User: The target is a hemerythrin-like domain-containing protein.

Target sequence: MMWKEKYKIGVPLVDQQHEELFKRVSEFIQTVQKKGIWTEKLDKVKETMAFMQEYVVVHFHDEEVYQEEVEYPERESHKQDHTQFKEAVGNYVNRFKEEGYSEELVQEFSGKLVAWLIMHVAAKDQKIGEYVDAQERGEL

Starting nanobody, numbered sequentially: EVQLVESGGGQVETGGSLRLSCQASGSISRLFLVAWFRQRPGKEREFVATIYKNGSDTTYGSSVKGRFTISRDNAKSTVYLQMNSLKPEDTAVYYCYAQKRRHSSWGQGTQVTVSS

Co-folded model of the target and the binder:
């Protein structure tokens, strides 16, 4: 999954955070899909889990505060999407602890990350930038 | 347009401290946020810390949390980054960044070098 300039919403703080997310998820997917020693894949899974747990706290806060600042109409719905994803990450953390790290569970987690990344950054977050652009042009 | 000027960079030993300053050309109380970013040698620019309009709302990158503190002085139109327990990997050009809604400004950067 490659980061693209068209994914920017025009908020450099958020854009940098999205770019870092794309990089970390892409490196993770490449590592888990390669043939190799399982202990190296496991280390990458643990790194990615730690990153995602911190990411959902810092990034979602920064996005939500921006949405309040610009009075984005769908900000409550967007906040609910963030809450649902935080719960999903937490559920995977618990499942890894209880069931251990299996290749099947890692692949399931990988699929969830990719799907969420596409929907969140490439689709939903773009609408925030479009709204602010339209507002500044006096179209709203 | 807000003009931003960083200062306070320099050389320091591992374990030492530095305080960076970012002075804005206008009132910072009107800005949505002020942030610090850094660019380490051979790396892309990365987030360090943010302080929001209300002054008590702050966020930190995971590599600096617990060691760095962002703060602001509205009367002086200045934002500070207090850097403690510095490590060689903190060596970077540190940039001040400010945003008001969609509009943003960057400072010129100040070099921090942490020797081992």
């Amino acid at each position: 999954m490659m980061w693209k300039e068209k994914y920017k919403i025009g908020v450099p703080l958020v854009d940098q955070q999205h770019e870092e997310l794309f990089k970390r998820v892409s490196e993770f997917i490449q590592t888990v899909q390669k043939k190799g020693i399982w202990t190296e894949k496991l280390d990458k899974v643990k790194e990615t889990m730690a990153f995602m747990q911190e990411y959902v706290v810092v990034h979602f806060h920064d996005e939500e505060v921006y949405q309040e600042e610009v009075e984005y109409p769908e900000r409550e719905s967007h906040k609910q999407d963030h809450t649902q994803f935080k719960e999903a990450v937490g559920n995977y953390v618990n499942r890894f602890k209880e069931e251990g790290y299996s290749e099947e569970l890692v692949q399931e987690f990988s699929g969830k990350l990719v799907a969420w990344l596409i929907m969140h950054v490439a689709a939903k977050d773009q609408k925030i930038g479009e709204y602010v652009d339209a507002q500044e042009r006096g179209e709203l | 347009e807000v003009q931003l000027v960083e200062s306070g960079g320099g050389q320091v030993e591992t374990g030492g401290s530095l305080r960076l300053s970012c002075q804005a050309s206008g009132s910072i109380s009107r800005l949505f946020l002020v942030a610090w970013f850094r660019q380490r040698p051979g790396k892309e620019r990365e987030f360090v810390a943010t302080i929001y309009k209300n002054g008590s709302d702050t966020t930190y990158g995971s590599s600096v949390k617990g060691r760095f503190t962002i703060s602001r002085d509205n009367a002086k139109s200045t934002v500070y980054l207090q850097m403690n327990s510095l490590k060689p990997e903190d060596t970077a050009v540190y940039y001040c960044y400010a945003q008001k809604r969609r509009h943003s400004s960057w400072g010129q950067g100040t070099q921090v070098t942490v020797s081992s």

Advisor: Every structure and binding outcome here is computed, and none is measured in an experiment.

User: What does R102M in the nanobody's CDR3 do?

Advisor: Predicted affinity decreases. Methionine keeps a long, flexible side chain but gives up arginine's positive charge. Neither the starting design nor the mutant has a reliable modelled position on the target, so no particular contact can be blamed. The starting design remains the baseline.

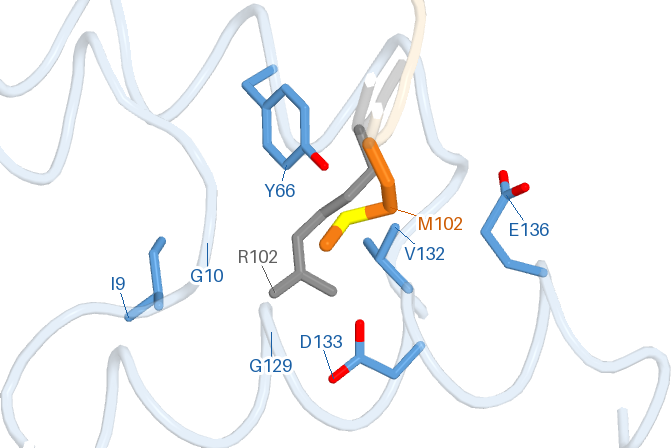
R102M near target Ile9, Val132, Asp133 and Glu136, with the old side chain in gray, the new one in orange and target residues in blue. Dashes in these pictures mark polar contacts in a single prediction; the text follows the consensus of the predictions, so the two can differ.

User: How about F32V/Y97F/R102Y?

Advisor: This mutant is expected to be a weaker binder. It shrinks an aromatic residue in CDR1, while CDR3 loses a hydroxyl and trades a charge for a ring. Its placement is uncertain, and the three effects cannot be separated.

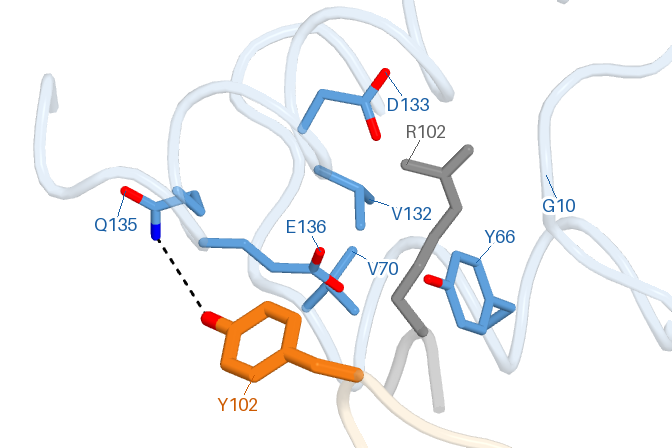
R102Y with target Tyr66, Val132, Asp133 and Glu136.

User: What happens with L33P in CDR1?

Advisor: It is predicted to be damaging. Proline restricts the backbone and removes its hydrogen-bond donor, which might disturb the loop, though there are no dependable contacts to test that idea against.

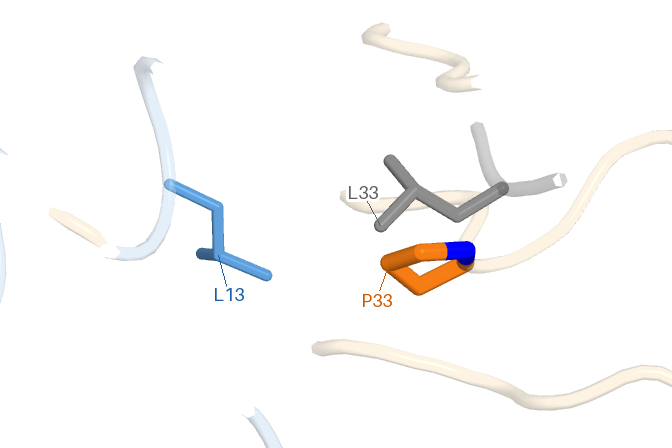
L33P beside target Leu13.

User: And D57L/Y97F/R102L?

Advisor: Predicted affinity drops below the baseline's. All three mutations remove polar groups, one in CDR2 and two in CDR3. The more hydrophobic surface still finds no well-defined way to sit on the target.

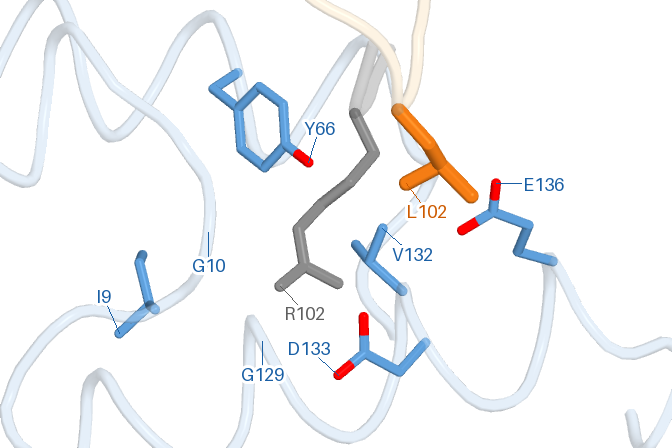
R102L with target Ile9, Val132, Asp133 and Glu136.

User: What does R102Q give?

Advisor: A weaker binder is expected. Glutamine can form hydrogen bonds but is neutral. Since it and methionine both fall short of arginine, the charge may matter here, although the unresolved binding geometry leaves that an inference.

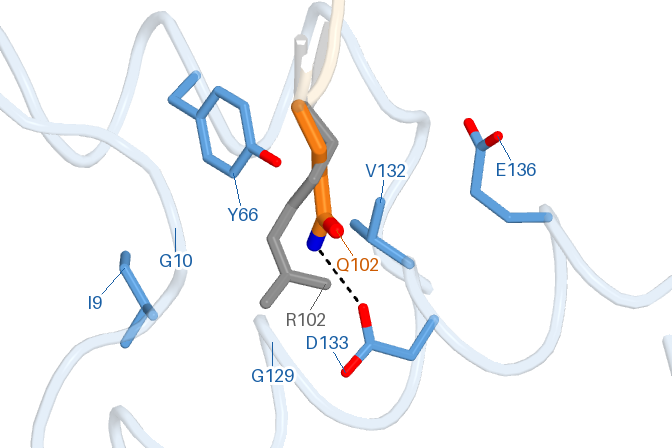
R102Q with target Gly10, Val132, Asp133 and Glu136.

User: What about D57S in CDR2?

Advisor: The mutation is predicted to be damaging. Serine is shorter than aspartate and uncharged, but both complexes are too uncertain to show why that matters.

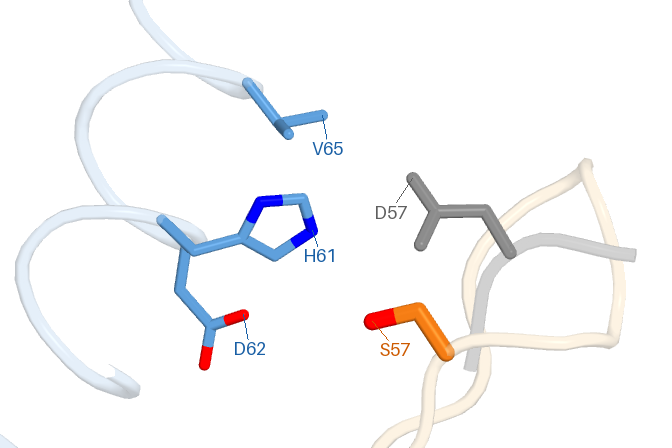
D57S near target His61, Asp62 and Val65.

User: How does F32W/K53D/R101K fare?

Advisor: Predicted affinity decreases. The mutant enlarges a CDR1 ring, reverses a CDR2 charge and swaps one basic residue for another in CDR3. Charge reversal is the most drastic chemistry, but without a trustworthy complex it cannot be singled out.

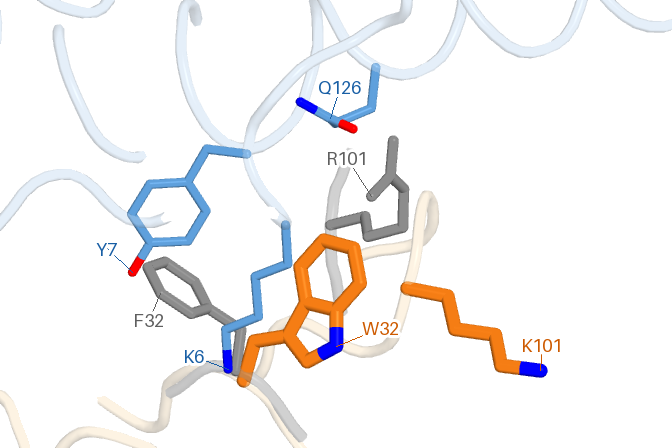
F32W/R101K with target Lys6, Tyr7 and Gln126, the old binder superimposed on the new pose.

User: And Y52R/Y97D/H103Y?

Advisor: This combination is expected to bind more weakly. Charged residues replace tyrosines in CDR2 and CDR3, and a new tyrosine appears at 103. No reliable contacts account for the result, and the baseline is still the starting design.

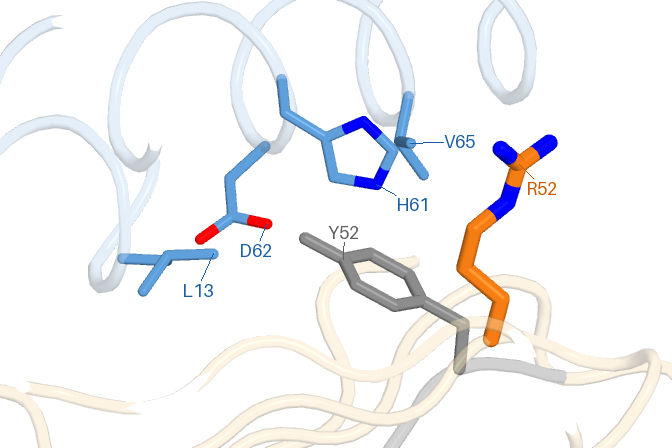
Y52R with target Leu13, His61, Asp62 and Val65.

User: What does G55R in CDR2 do?

Advisor: Predicted affinity increases, and this mutant becomes the baseline. The nanobody now takes up a defined position, yet Arg55 itself makes no consistent contact with the target, so direct contacts do not explain the gain. Replacing glycine may restrict the loop's shape, or the positive charge may suit an acidic surface from a distance.

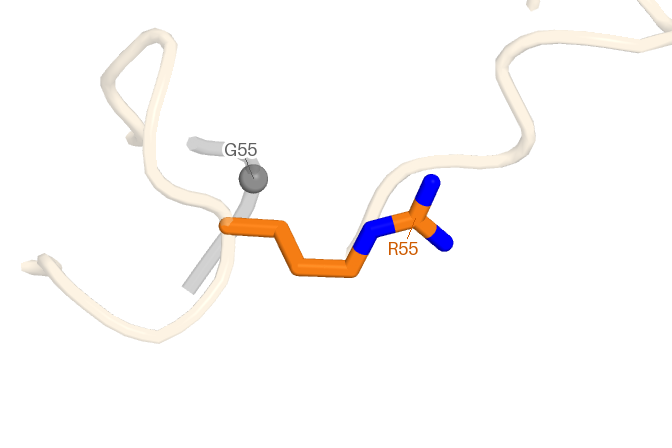
G55R, with no target residue close enough to be drawn.

User: What happens with Y52W on that baseline?

Advisor: It is predicted to be damaging. The nanobody's Tyr52, in CDR2, rests against target His61, Asp62 and Val65 and hydrogen-bonds to Asp62. With tryptophan, the placement becomes uncertain again. The larger ring, with its donor in a different position, may fit poorly in the loop as it stands.

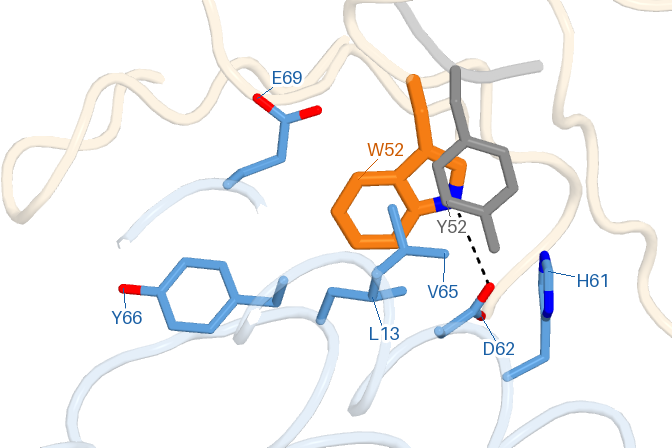
Y52W with target His61, Asp62, Val65 and Tyr66.

User: What about Y52W/D57S/R101G?

Advisor: Predicted affinity decreases sharply. Besides altering Tyr52, this removes the side chains of nanobody Asp57, which hydrogen-bonds to target His61, and Arg101, which hydrogen-bonds to target Gln135. No dependable complex remains. Disturbing both CDR2 and CDR3 contacts plausibly explains the large loss, though each mutation's share is unknown.

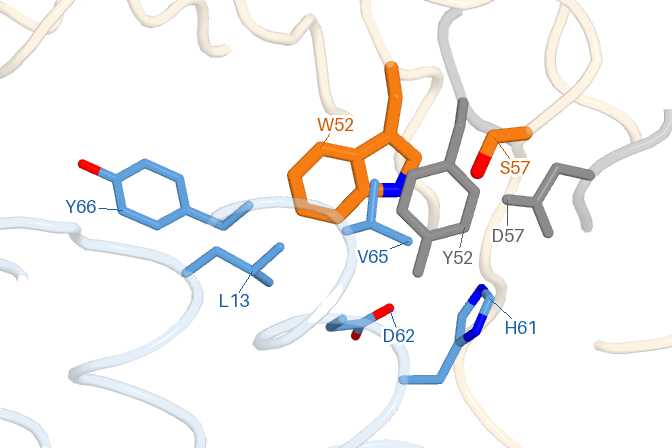
Y52W/D57S with target His61, Asp62, Val65 and Tyr66.

User: And Y52W/K53R/N54L?

Advisor: This mutant is expected to be a stronger binder, and all three mutations join Arg55 in the baseline. Trp52 keeps the hydrogen bond to target Asp62 and the packing against Asp62 and Val65, while exchanging His61 for Tyr66 and Glu69. Arg53 preserves lysine's salt bridge to Glu69. Asn54 has no lasting contact, whereas Leu54 lies against Val65, Glu68 and Glu69 and hydrogen-bonds to Glu69 through its backbone.

Other nanobody residues adjust. Arg55 gains a salt bridge to target Glu68, Thr59 gains a hydrogen bond to Asp62, and Phe32 trades Val65 for Val70. Ser62 loses a backbone hydrogen bond to target Glu54, and Gln99 loses its packing against Pro12.

Since Y52W alone is predicted to be damaging, tryptophan seems to depend on one or both altered neighbours. Together they plausibly suit a helical surface that mixes hydrophobic side chains with acids, but no single mutation can take the credit.

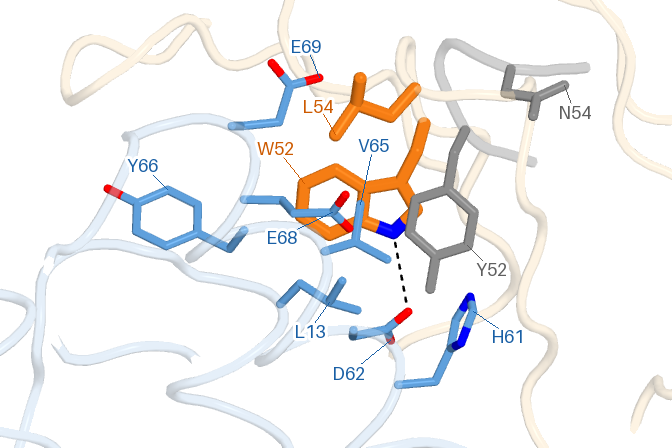
Y52W/N54L with target Asp62, Val65, Tyr66, Glu68 and Glu69.

User: How does L54E/Q99N/R102G compare?

Advisor: A much weaker binder is expected, with no reliable placement. Glu54 brings a negative charge to where leucine meets target Val65, Glu68 and Glu69, inviting repulsion. Glycine removes the side chain of Arg102, which forms a salt bridge with target Asp133, hydrogen-bonds to the Ile9 backbone and contacts Gly10, Val132 and Glu136. Gln99 only grazes target Val11 and Pro12, so shortening it seems the least likely cause, though the mutant does not separate them.

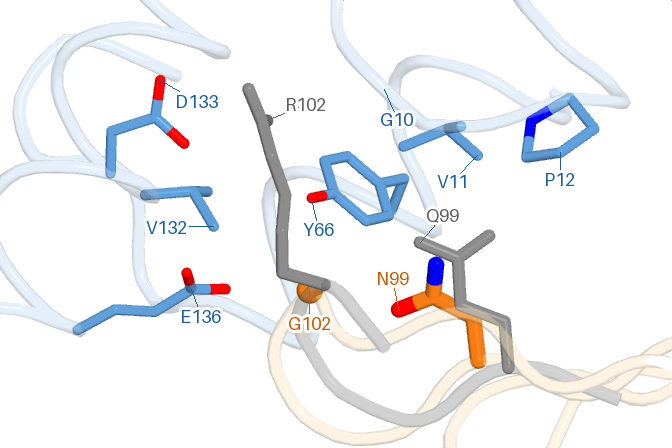
R102G/Q99N with target Val11, Pro12, Val132, Asp133 and Glu136.

User: What does T59Y in CDR2 do?

Advisor: It is predicted to be severely damaging. Thr59 sits against target His61 and Asp62 and hydrogen-bonds to Asp62, while the tyrosine mutant has no settled position. Tyrosine also has a hydroxyl, but at the far end of a bulky ring, so it probably crowds the helix and cannot make the same bond.

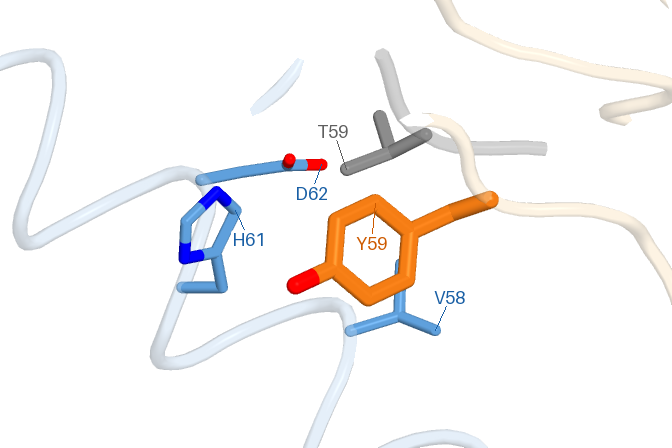
T59Y with target Val58, His61 and Asp62.

User: What about L54T/R55K/H103F?

Advisor: Predicted affinity falls steeply, and the complex is no longer well defined. Threonine offers less hydrophobic surface than Leu54 to target Val65, Glu68 and Glu69. Lysine keeps the charge of Arg55 but may reproduce its salt bridge to Glu68 poorly. His103 has no regular target contact to lose, which points tentatively to the CDR2 mutations, though phenylalanine could also alter CDR3.

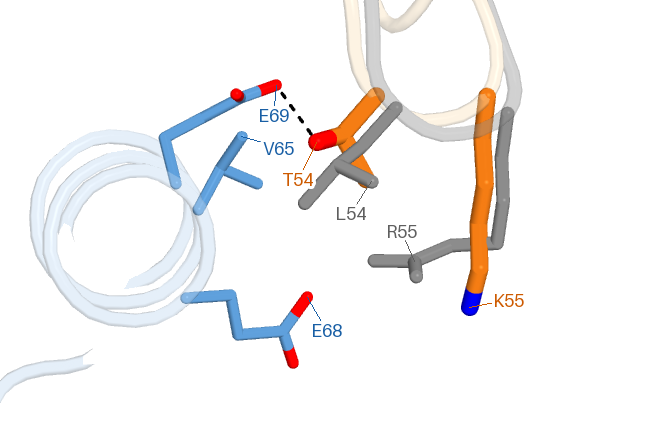
L54T/R55K with target Val65, Glu68 and Glu69.

User: And S104A in CDR3?

Advisor: It is predicted to be highly advantageous and is carried forward. Ser104 makes no persistent contact, whereas Ala104 nestles against target Pro12. Dropping the hydroxyl leaves a small nonpolar group that suits proline's ring and may avoid burying an unpaired polar atom. The gain is large for so small a contact, so better seating of CDR3 may contribute.

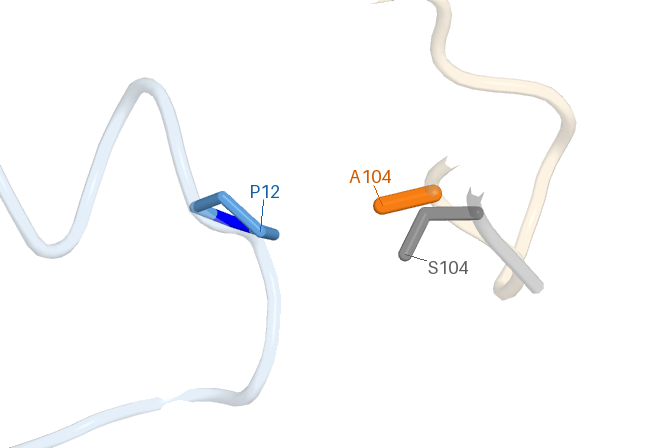
S104A beside target Pro12.

User: Which design comes out best overall, and what does this target want?

Advisor: The best is Y52W/K53R/N54L/G55R/S104A, which has a confidently modelled interface and is expected to be a much stronger binder than the start.

Final sequence: EVQLVESGGGQVETGGSLRLSCQASGSISRLFLVAWFRQRPGKEREFVATIWRLRSDTTYGSSVKGRFTISRDNAKSTVYLQMNSLKPEDTAVYYCYAQKRRHASWGQGTQVTVSS

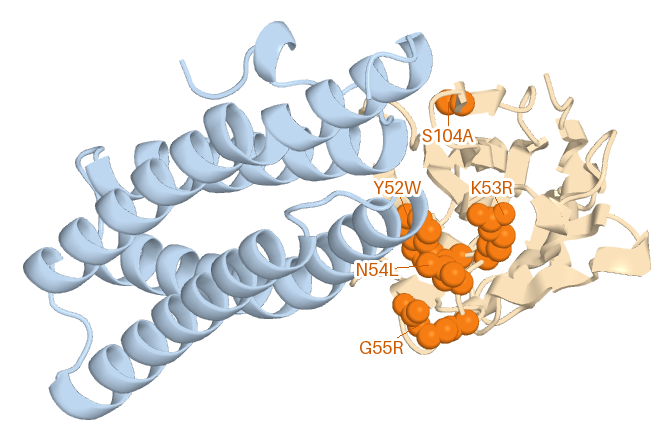
The whole final complex, with the target in pale blue, the binder in pale orange and side chains that differ from the start as orange spheres.

The predictions favor a CDR2 that combines hydrophobic packing with positive charge along the target helix from His61 to Glu69. Nanobody Trp52 and Leu54 cover target Val65, while Arg53 and Arg55 pair with Glu69 and Glu68. Compact polar residues suit positions 57 and 59, where aspartate and threonine hydrogen-bond to target His61 and Asp62.

In CDR3, they favor arginines at 101 and 102, reaching target Gln135 and Asp133, and a small nonpolar residue at 104 against Pro12. Nanobody Leu33, Tyr97 and the framework's Phe37 and Phe47 gather around target Leu13, and Phe32 meets Tyr66, Glu69 and Val70. Of these five, only Leu33 is tested on its own, so the case for the others rests mainly on modelled contacts.

The predictions argue against a bulky ring at 59, proline at 33, serine at 57, neutral replacements for Arg102 and tryptophan at 52 without its altered neighbours. Acidic or small polar residues at 54 also look unfavorable, though that evidence comes only from combined mutations.